# Side-chain changes in a minibinder against ribosomal protein uS4

The starting design was a helical minibinder of 75 residues, modelled with its third helix lying across the small ribosomal subunit protein uS4 of *Sulfolobus acidocaldarius*.

Target sequence: MGDPRKSKKKWMGPSHPWIKINLGKEQILIGKYGLRNKKEIWIAQTMIRNFRHQARSLLALPPAERNIREKQLIQKLYRMGILEKDNSTLDDILSLTEENYLERRLQTIVYKKGLARTIYQARQLITHGHIAISGRKVTSPGYVVLRGEEDLIDYYPTSPFKQNPPSQGEVNVEQA

Starting sequence: GDHPPDGPEAERQFDRLFEELMGAQTIDEAIRILKAYRRYLADDMVSEMLNIAMINILDEPTPDMIEAFLRRLNQ

Here is the predicted structure of the unmutated complex.
Amino acid sequence: MGDPRKSKKKWMGPSHPWIKINLGKEQILIGKYGLRNKKEIWIAQTMIRNFRHQARSLLALPPAERNIREKQLIQKLYRMGILEKDNSTLDDILSLTEENYLERRLQTIVYKKGLARTIYQARQLITHGHIAISGRKVTSPGYVVLRGEEDLIDYYPTSPFKQNPPSQGEVNVEQA
Amino acid sequence: GDHPPDGPEAERQFDRLFEELMGAQTIDEAIRILKAYRRYLADDMVSEMLNIAMINILDEPTPDMIEAFLRRLNQ
């Protein structure tokens, strides 16, 4: 098909040059957060870079002009769960890393809540429709879990794992 | 052609996408922006960026709303 969609590729390759500079760090993050590829790191890096850019831009304003915009930015990051306090400062935003974003991925939270034994199992549970937020199925591992939604995450009601969880740190389910 | 942008060009494309997307005031605008950059984005990246835009526009989007708008984006 020779149309404008000739690049039918699903991703912007992991061989992206600006990512090569941090190859060791990328491998650590891929393993820690159970990521499929470097694109998921790219999203996190871009998000954090843009939050820091917004914070730097606000710091350049006189204090009287920045107060409203500062509060709006901080409140947004607080609602995303990236900042721990709604009275955080712009300097707290400047200290953020891509890990702060990756911690809010549904995949990460499913694993840390103990609904999955490993971060990779967490991804599988999500993509196969076994995870819900407020009883509503969510199949995107990269779904950004908003502050307060953590307590609403559970197995989807009709999932077999609702009654027979693949428990983390318990008896080996395969042997049982 | 077909290969993904790399180096400064790829960085520029992500910065432009993010800047435009975070400035979007409506879901229709966010969808148009994501469609305009679609060739640079894998499906899971599109889904994640739509989710982020909806948080910005709707404050507390529900999973059902995100799924509905993702279907609109993909048609």
């Amino acid at each position: 098909m020779g149309d404008p969609r000739k690049s039918k590729k699903k991703w912007m390759g992991p061989s992206h040059p600006w990512i090569k500079i941090n190859l060791g760090k990328e491998q650590i993050l891929i393993g820690k957060y159970g990521l499929r590829n470097k694109k998921e790191i790219w999203i996190a890096q871009t998000m954090i870079r843009n939050f820091r850019h917004q914070a730097r831009s606000l710091l350049a304003l006189p204090p009287a002009e920045r107060n409203i915009r500062e509060k709006q930015l901080i409140q947004k990051l607080y609602r995303m769960g990236i900042l721990e306090k709604d009275n955080s400062t712009l300097d707290d935003i400047l200290s953020l890393t891509e890990e702060n974003y990756l911690e809010r991925r549904l995949q990460t939270i499913v694993y840390k809540k103990g609904l999955a034994r490993t971060i990779y199992q967490a991804r599988q549970l999500i993509t196969h429709g076994h995870i819900a937020i407020s009883g509503r199925k969510v199949t995107s591992p990269g779904y950004v879990v908003l502050r307060g939604e953590e307590d609403l995450i559970d197995y989807y009601p009709t999932s077999p794992f609702k009654q027979n969880p693949p428990s983390q740190g318990e008896v080996n389910v395969e042997q049982a | 052609g077909d290969h993904p942008p790399d180096g400064p060009e790829a960085e520029r494309q992500f910065d432009r996408l993010f800047e435009e997307l975070m400035g979007a005031q409506t879901i229709d605008e966010a969808i148009r922006i994501l469609k305009a950059y679609r060739r640079y984005l894998a499906d899971d990246m599109v889904s994640e960026m739509l989710n982020i835009a909806m948080i910005n526009i709707l404050d507390e989007p529900t999973p059902d709303m995100i799924e509905a708008f993702l279907r609109r984006l993909n048609q």

On that helix, Glu48 formed a salt bridge with target Arg105, Asn51 hydrogen-bonded to the target backbone, and Ile55 occupied a hydrophobic patch. The binder's first helix lay against target Trp42 and Met47, while its fourth reached target Arg136 and Tyr143. All structures and binding effects here were computed, not measured, and may be mistaken. Each step was compared with the baseline, the best design up to that point.

## Step 1: Gly7Ser and Ile55Trp

Binder Gly7 lay in a loop without lasting target contact, whereas Ile55 rested against target Met80, Val144 and Leu146. The double mutant came out behind in the prediction and could not be placed reliably. Tryptophan may have been too bulky for the patch, although neither mutation was tested alone.

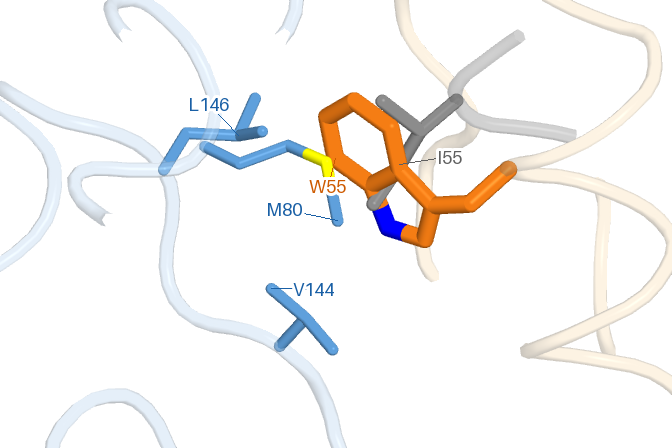
Ile55Trp with target Met80, Val144 and Leu146, showing the old side chain in gray, the new one in orange and target residues in blue. Only one of the repeated predictions is pictured each time, with dashes for its possible hydrogen bonds; some don't hold up in repeat predictions, and the text doesn't count them.

## Step 2: Tyr40Phe

Tyr40, on the binder's second helix, had no consistent partner on the target. Removing its hydroxyl was predicted to be tolerated, and the baseline was kept. Phenylalanine also made no lasting contact, which probably explains the indifference.

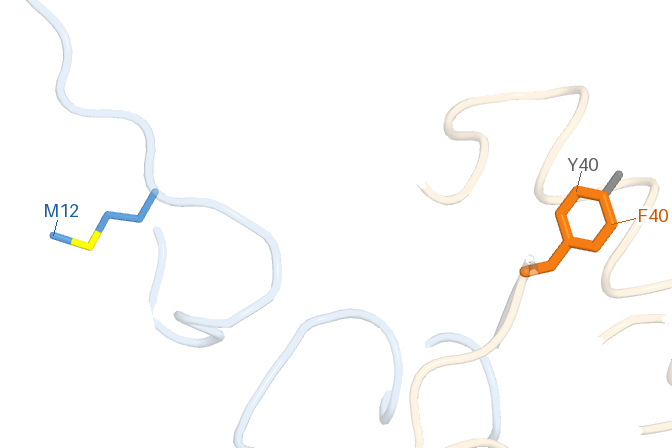
Tyr40Phe with target Met12.

## Step 3: Ala10Thr and Asn51Val

Ala10, on the binder's first helix, lay outside the interface, while Asn51 leaned on target Tyr143 and hydrogen-bonded to the backbone of target Val144. Predicted affinity fell sharply, and no dependable pose emerged. A valine side chain cannot make that hydrogen bond, a plausible cause, though Ala10Thr may have contributed.

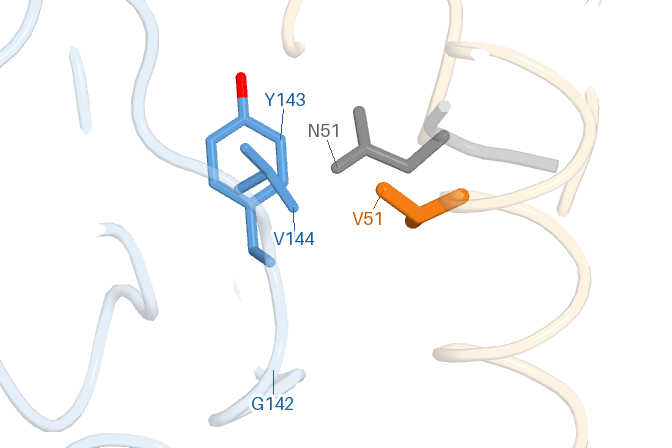
Asn51Val with target Gly142, Tyr143 and Val144.

## Step 4: Ile55Lys

Lysine replaced binder Ile55 on the patch formed by target Met80, Val144 and Leu146. The mutation was predicted to be damaging. Lys55 still touched Val144 and Leu146 and added a hydrogen bond to the Val144 backbone, but lost Met80. The new bond apparently did not repay the cost of placing a charge among nonpolar side chains.

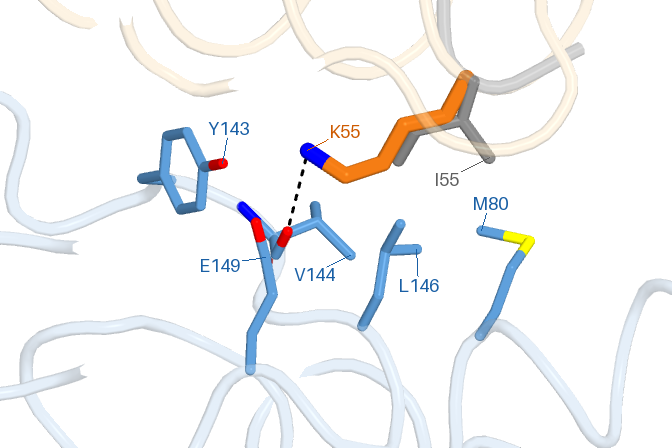
Ile55Lys with target Met80, Val144 and Leu146.

## Step 5: Met45Leu

Met45, on the binder's third helix, lay against target Lys39 and Ile43. With leucine there, predicted affinity was essentially unchanged, and the mutation was not retained. In a shifted pose, Leu45 kept only Lys39, binder Phe14 also reached Lys39, and binder Phe18 left target Asn50. These changes may have roughly cancelled.

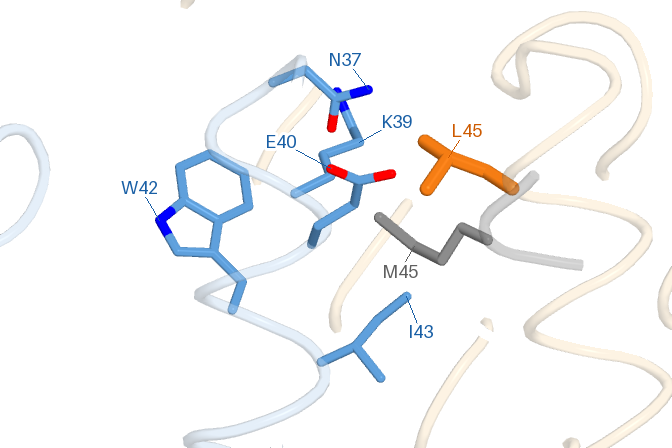
Met45Leu with target Lys39, Trp42 and Ile43.

## Step 6: Arg39Asn

Binder Arg39, on the second helix, made no persistent target contact. The asparagine variant came out level in the prediction, leaving the starting design as the baseline. Asn39 did not engage the target either, suggesting that charge mattered little here.

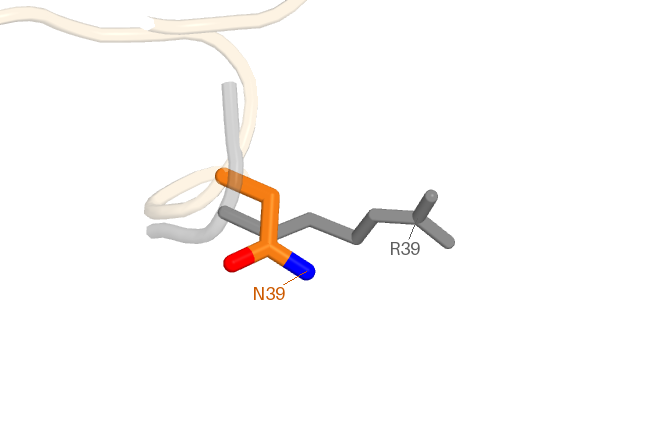
Arg39Asn, with the old binder overlaid on the new pose and no target residue near enough to draw.

## Step 7: Asp44Leu and Ser47Ala

On the binder's third helix, Asp44 sat near the like charge of target Glu40, and Ser47 grazed target Ser140. The pair came out ahead in the prediction and became the baseline. The pose shifted, with Leu44 lightly touching target Arg123 and Pro141 and Ala47 still brushing Ser140. With such slight contacts, relief of charge repulsion was a likely reason, but the two mutations were not separated.

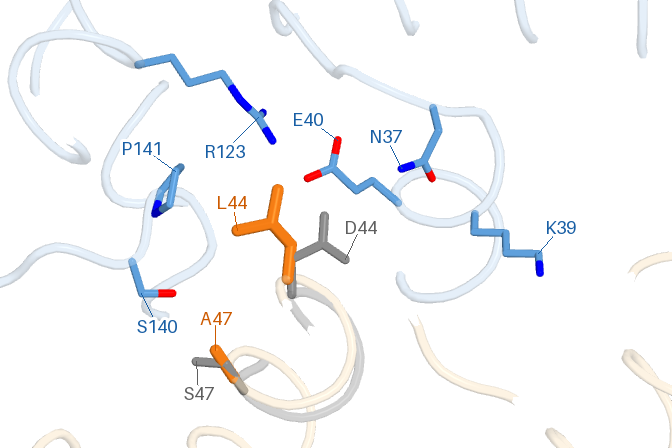
Asp44Leu and Ser47Ala with target Glu40, Arg123, Ser140 and Pro141.

## Step 8: Asn51Arg

Arginine replaced binder Asn51, the partner of target Tyr143 and the Val144 backbone. This was predicted to be severely damaging, and the binder's placement became uncertain. Arginine can donate hydrogen bonds, but was probably too long to reproduce the close fit of asparagine's amide.

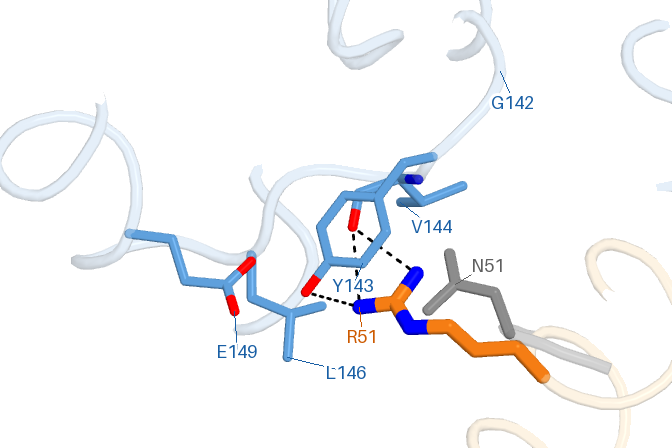
Asn51Arg with target Tyr143, Val144 and Glu149.

## Step 9: Asn51Phe and Asp64His

Binder Asn51 held target Tyr143 and the Val144 backbone, and Asp64, on the fourth helix, formed a salt bridge with target Arg136. Changing both put the variant far behind in the prediction. Phe51 contacted target Tyr143, Val144 and Leu146 without the hydrogen bond, and binder Ile55 lost Val144. His64 stayed against Arg136 without the salt bridge. Added nonpolar contact seemingly could not replace the polar interactions, though each mutation's share was unresolved.

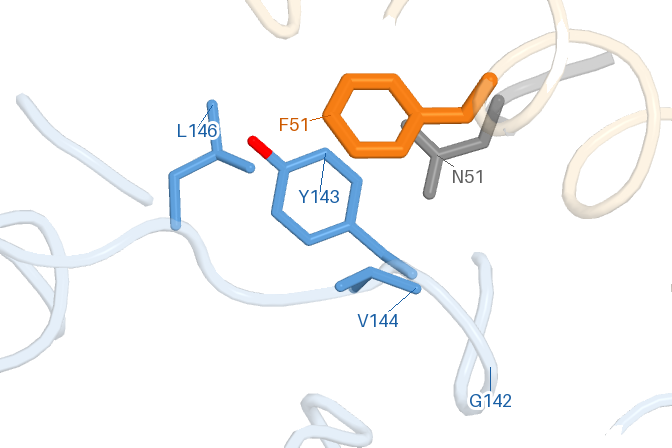
Asn51Phe with target Tyr143, Val144 and Leu146.

## Step 10: Asp6Glu and Phe18Trp

Asp6, in the binder's opening loop, skimmed target Lys39, while Phe18, on the first helix, sat against target Thr46, Met47 and Asn50. Predicted affinity fell. Glu6 held no lasting contact, Trp18 exchanged Asn50 for target Ile43, and binder Phe14 lost Ile43. The larger ring may have displaced its neighbour, or the longer acid may have suited the loop less well.

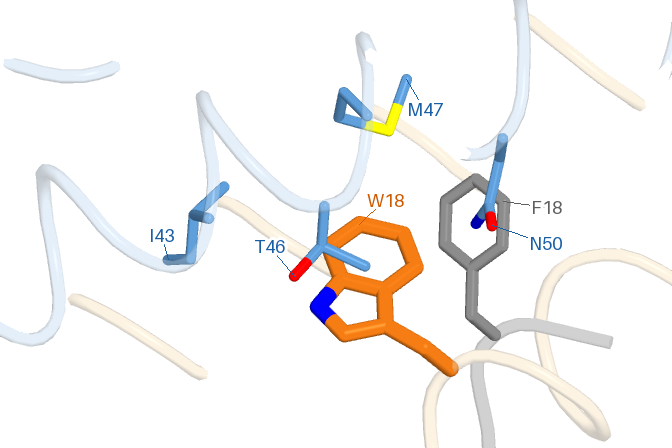
Phe18Trp with target Ile43, Thr46, Met47 and Asn50.

## Step 11: Glu48Tyr and Asn56Asp

Binder Glu48 touched target Ile43 and Gly142, hydrogen-bonded to Tyr101 and paired with Arg105. Further along the helix, binder Asn56 hydrogen-bonded to target Lys76. The two mutations brought a steep fall in predicted affinity, with no trustworthy pose. Exchanging a well-paired carboxylate for a bulky neutral ring was a likely cause, although Asn56Asp could not be excluded.

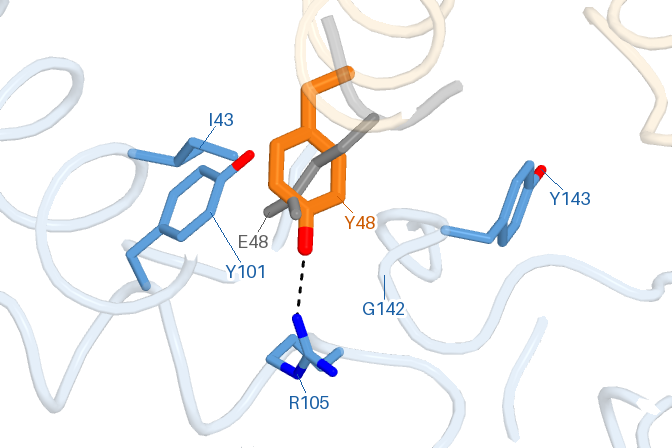
Glu48Tyr with target Ile43, Tyr101 and Arg105.

## Step 12: Asp6Thr

Threonine replaced binder Asp6, which had only glancing contact with target Lys39. The variant came out behind in the prediction. Thr6 found no steady partner, and the pose moved. Binder Ile55 gained target Phe51 and a backbone hydrogen bond to Lys76 but lost Leu146, and binder Glu60 paired with target Arg79. Meanwhile, binder Asp15 lost its salt bridge to target Arg49, and binder Met45 left target Ile43. Asp6 may therefore have helped orient the binder.

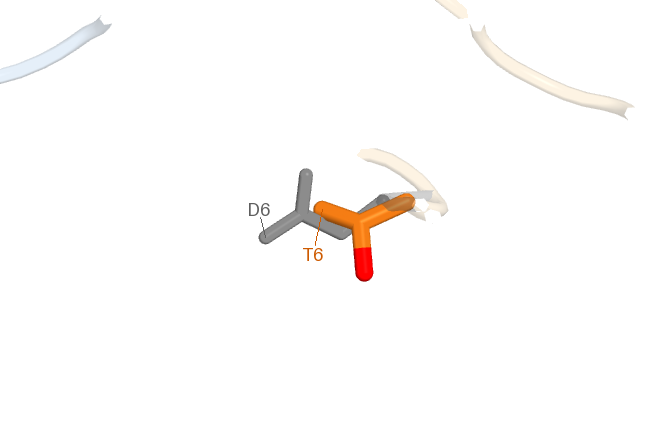
Asp6Thr, with the old binder superimposed on the new pose and no target residue within drawing range.

## Step 13: Asp6Trp

The same binder aspartate beside target Lys39 was changed to tryptophan. Predicted affinity fell, even though Trp6 settled against target Lys39 and Trp42. Taken with the glutamate and threonine variants, this suggested that a short acidic side chain suited the position better than extra contact area did.

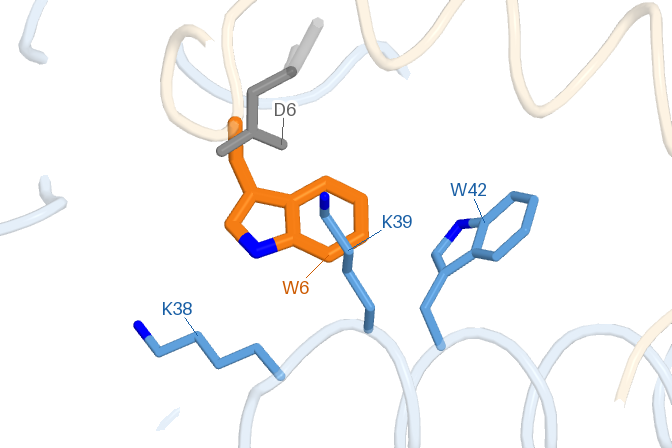
Asp6Trp with target Lys38, Lys39 and Trp42.

## Step 14: Ile66Phe

Ile66, on the binder's fourth helix, rested on target Tyr143. Phenylalanine was predicted to be strongly advantageous and joined the baseline. Phe66 reached target Ser140 as well as Tyr143, although binder Glu48 lost its hydrogen bond to target Tyr101 and binder Pro63 left target Val138. The broad aromatic ring probably covered this target loop more fully.

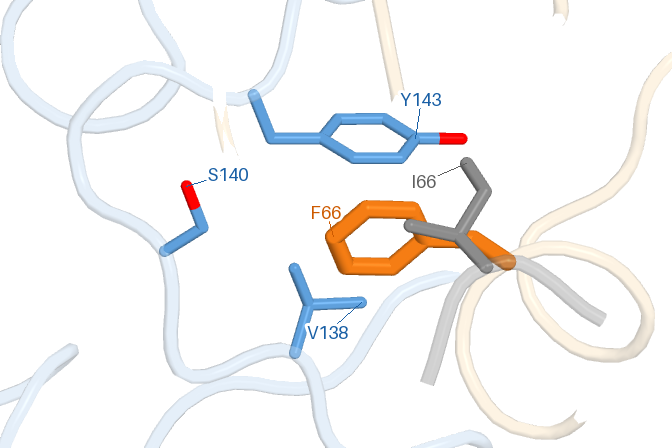
Ile66Phe with target Val138, Ser140 and Tyr143.

## Step 15: Ile55Trp and Phe66Ile

Binder Ile55 contacted target Met80, Val144 and Leu146 and made a backbone hydrogen bond with Arg79, while binder Phe66 covered target Ser140 and Tyr143. The double mutant came out far behind in the prediction and had no well-defined pose. Undoing the previous step probably accounted for part of the loss, and crowding by tryptophan may have added to it.

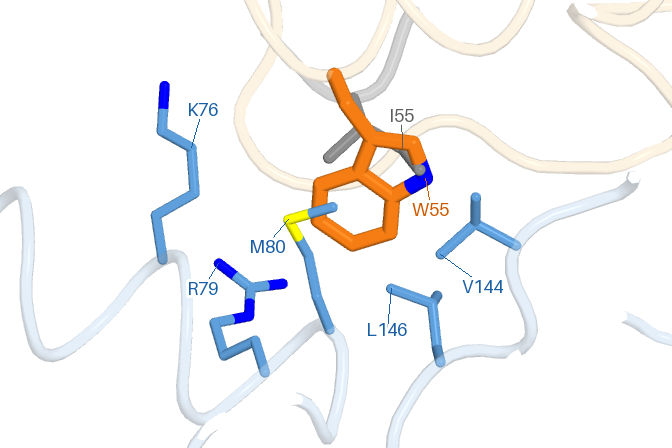
Ile55Trp with target Arg79, Met80, Val144 and Leu146.

## Step 16: Phe14Val

Phe14, on the binder's first helix, lay across target Lys39 and Trp42. Shortening it to valine was predicted to be damaging. Val14 kept only Trp42. Elsewhere, binder Met49 left target Ile43, and binder Asn56 and Asp59 lost their hydrogen bonds to target Lys76 and Arg79, respectively. Valine probably lacked the reach to support this edge of the interface.

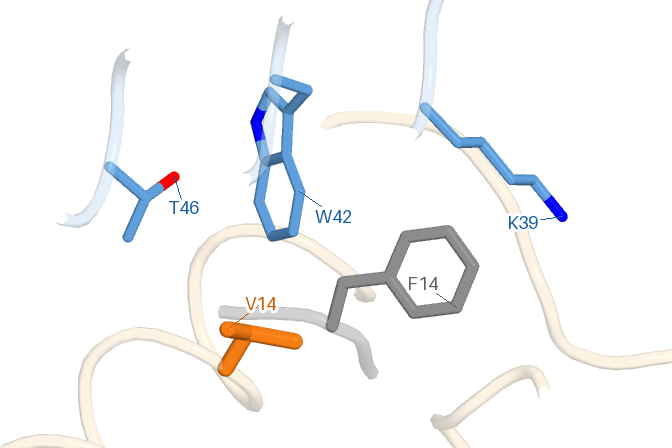
Phe14Val with target Lys39, Trp42 and Thr46.

## Step 17: Phe14Arg

Arginine took the place of binder Phe14 against target Lys39 and Trp42. Predicted affinity rose, and the mutation was kept. Arg14 preserved both contacts, while target Lys39 gained contact with binder Pro4 and a salt bridge with binder Asp6. Binder Glu48 regained its bond to target Tyr101 and no longer sat near target Glu40, though binder Pro61 left target Leu146. Arginine plausibly supplied the reach that valine lacked, and its cation may have suited the tryptophan ring.

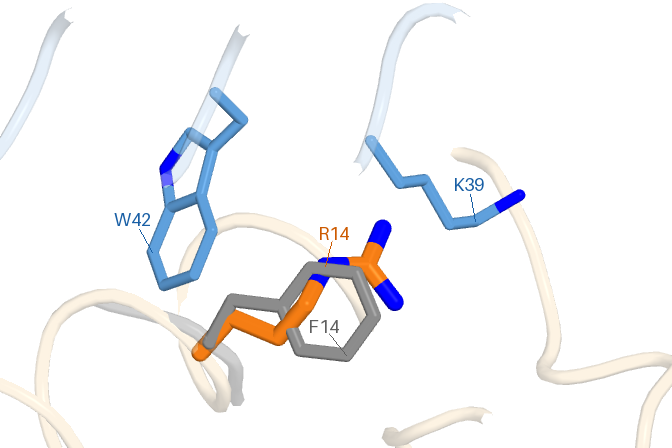
Phe14Arg with target Lys39 and Trp42.

## The final design and the target's preferences

The best design carried Phe14Arg, Asp44Leu, Ser47Ala and Ile66Phe. It came out far ahead of the start in the prediction, with a confidently modelled interface.

Final sequence: GDHPPDGPEAERQRDRLFEELMGAQTIDEAIRILKAYRRYLADLMVAEMLNIAMINILDEPTPDMFEAFLRRLNQ

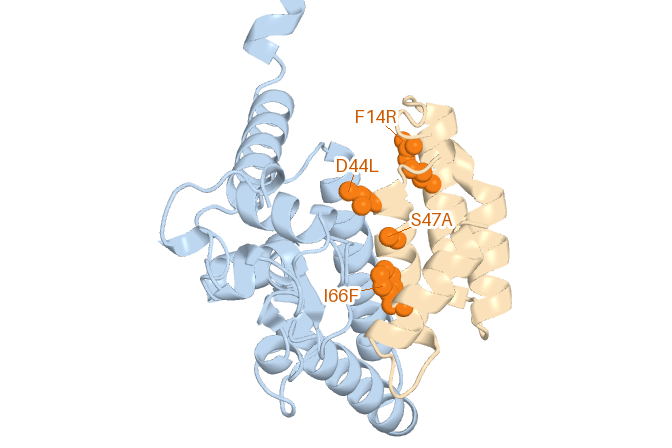
The final complex, with the target in pale blue, the binder in pale orange and side chains that differ from the start as orange spheres.

The predictions favored an interface centred on the binder's third helix. Position 51 called for a compact amide to bond with the backbone of target Val144, and position 55 for a medium-sized nonpolar side chain against target Met80, Val144 and Leu146. Paired mutations gave less direct support to an acid at 48, facing target Tyr101 and Arg105, and to leucine at 44 together with alanine at 47.

On the flanks, the predictions favored an aromatic ring at binder position 66 against target Tyr143, a long side chain such as arginine at 14 against target Trp42, and aspartate at 6 near target Lys39. They argued against replacing binder Asn51 or Asp6, putting lysine at 55, or shortening the side chain at 14. More tentatively, they disfavored tryptophan at 18 or 55 and an acid beside target Glu40.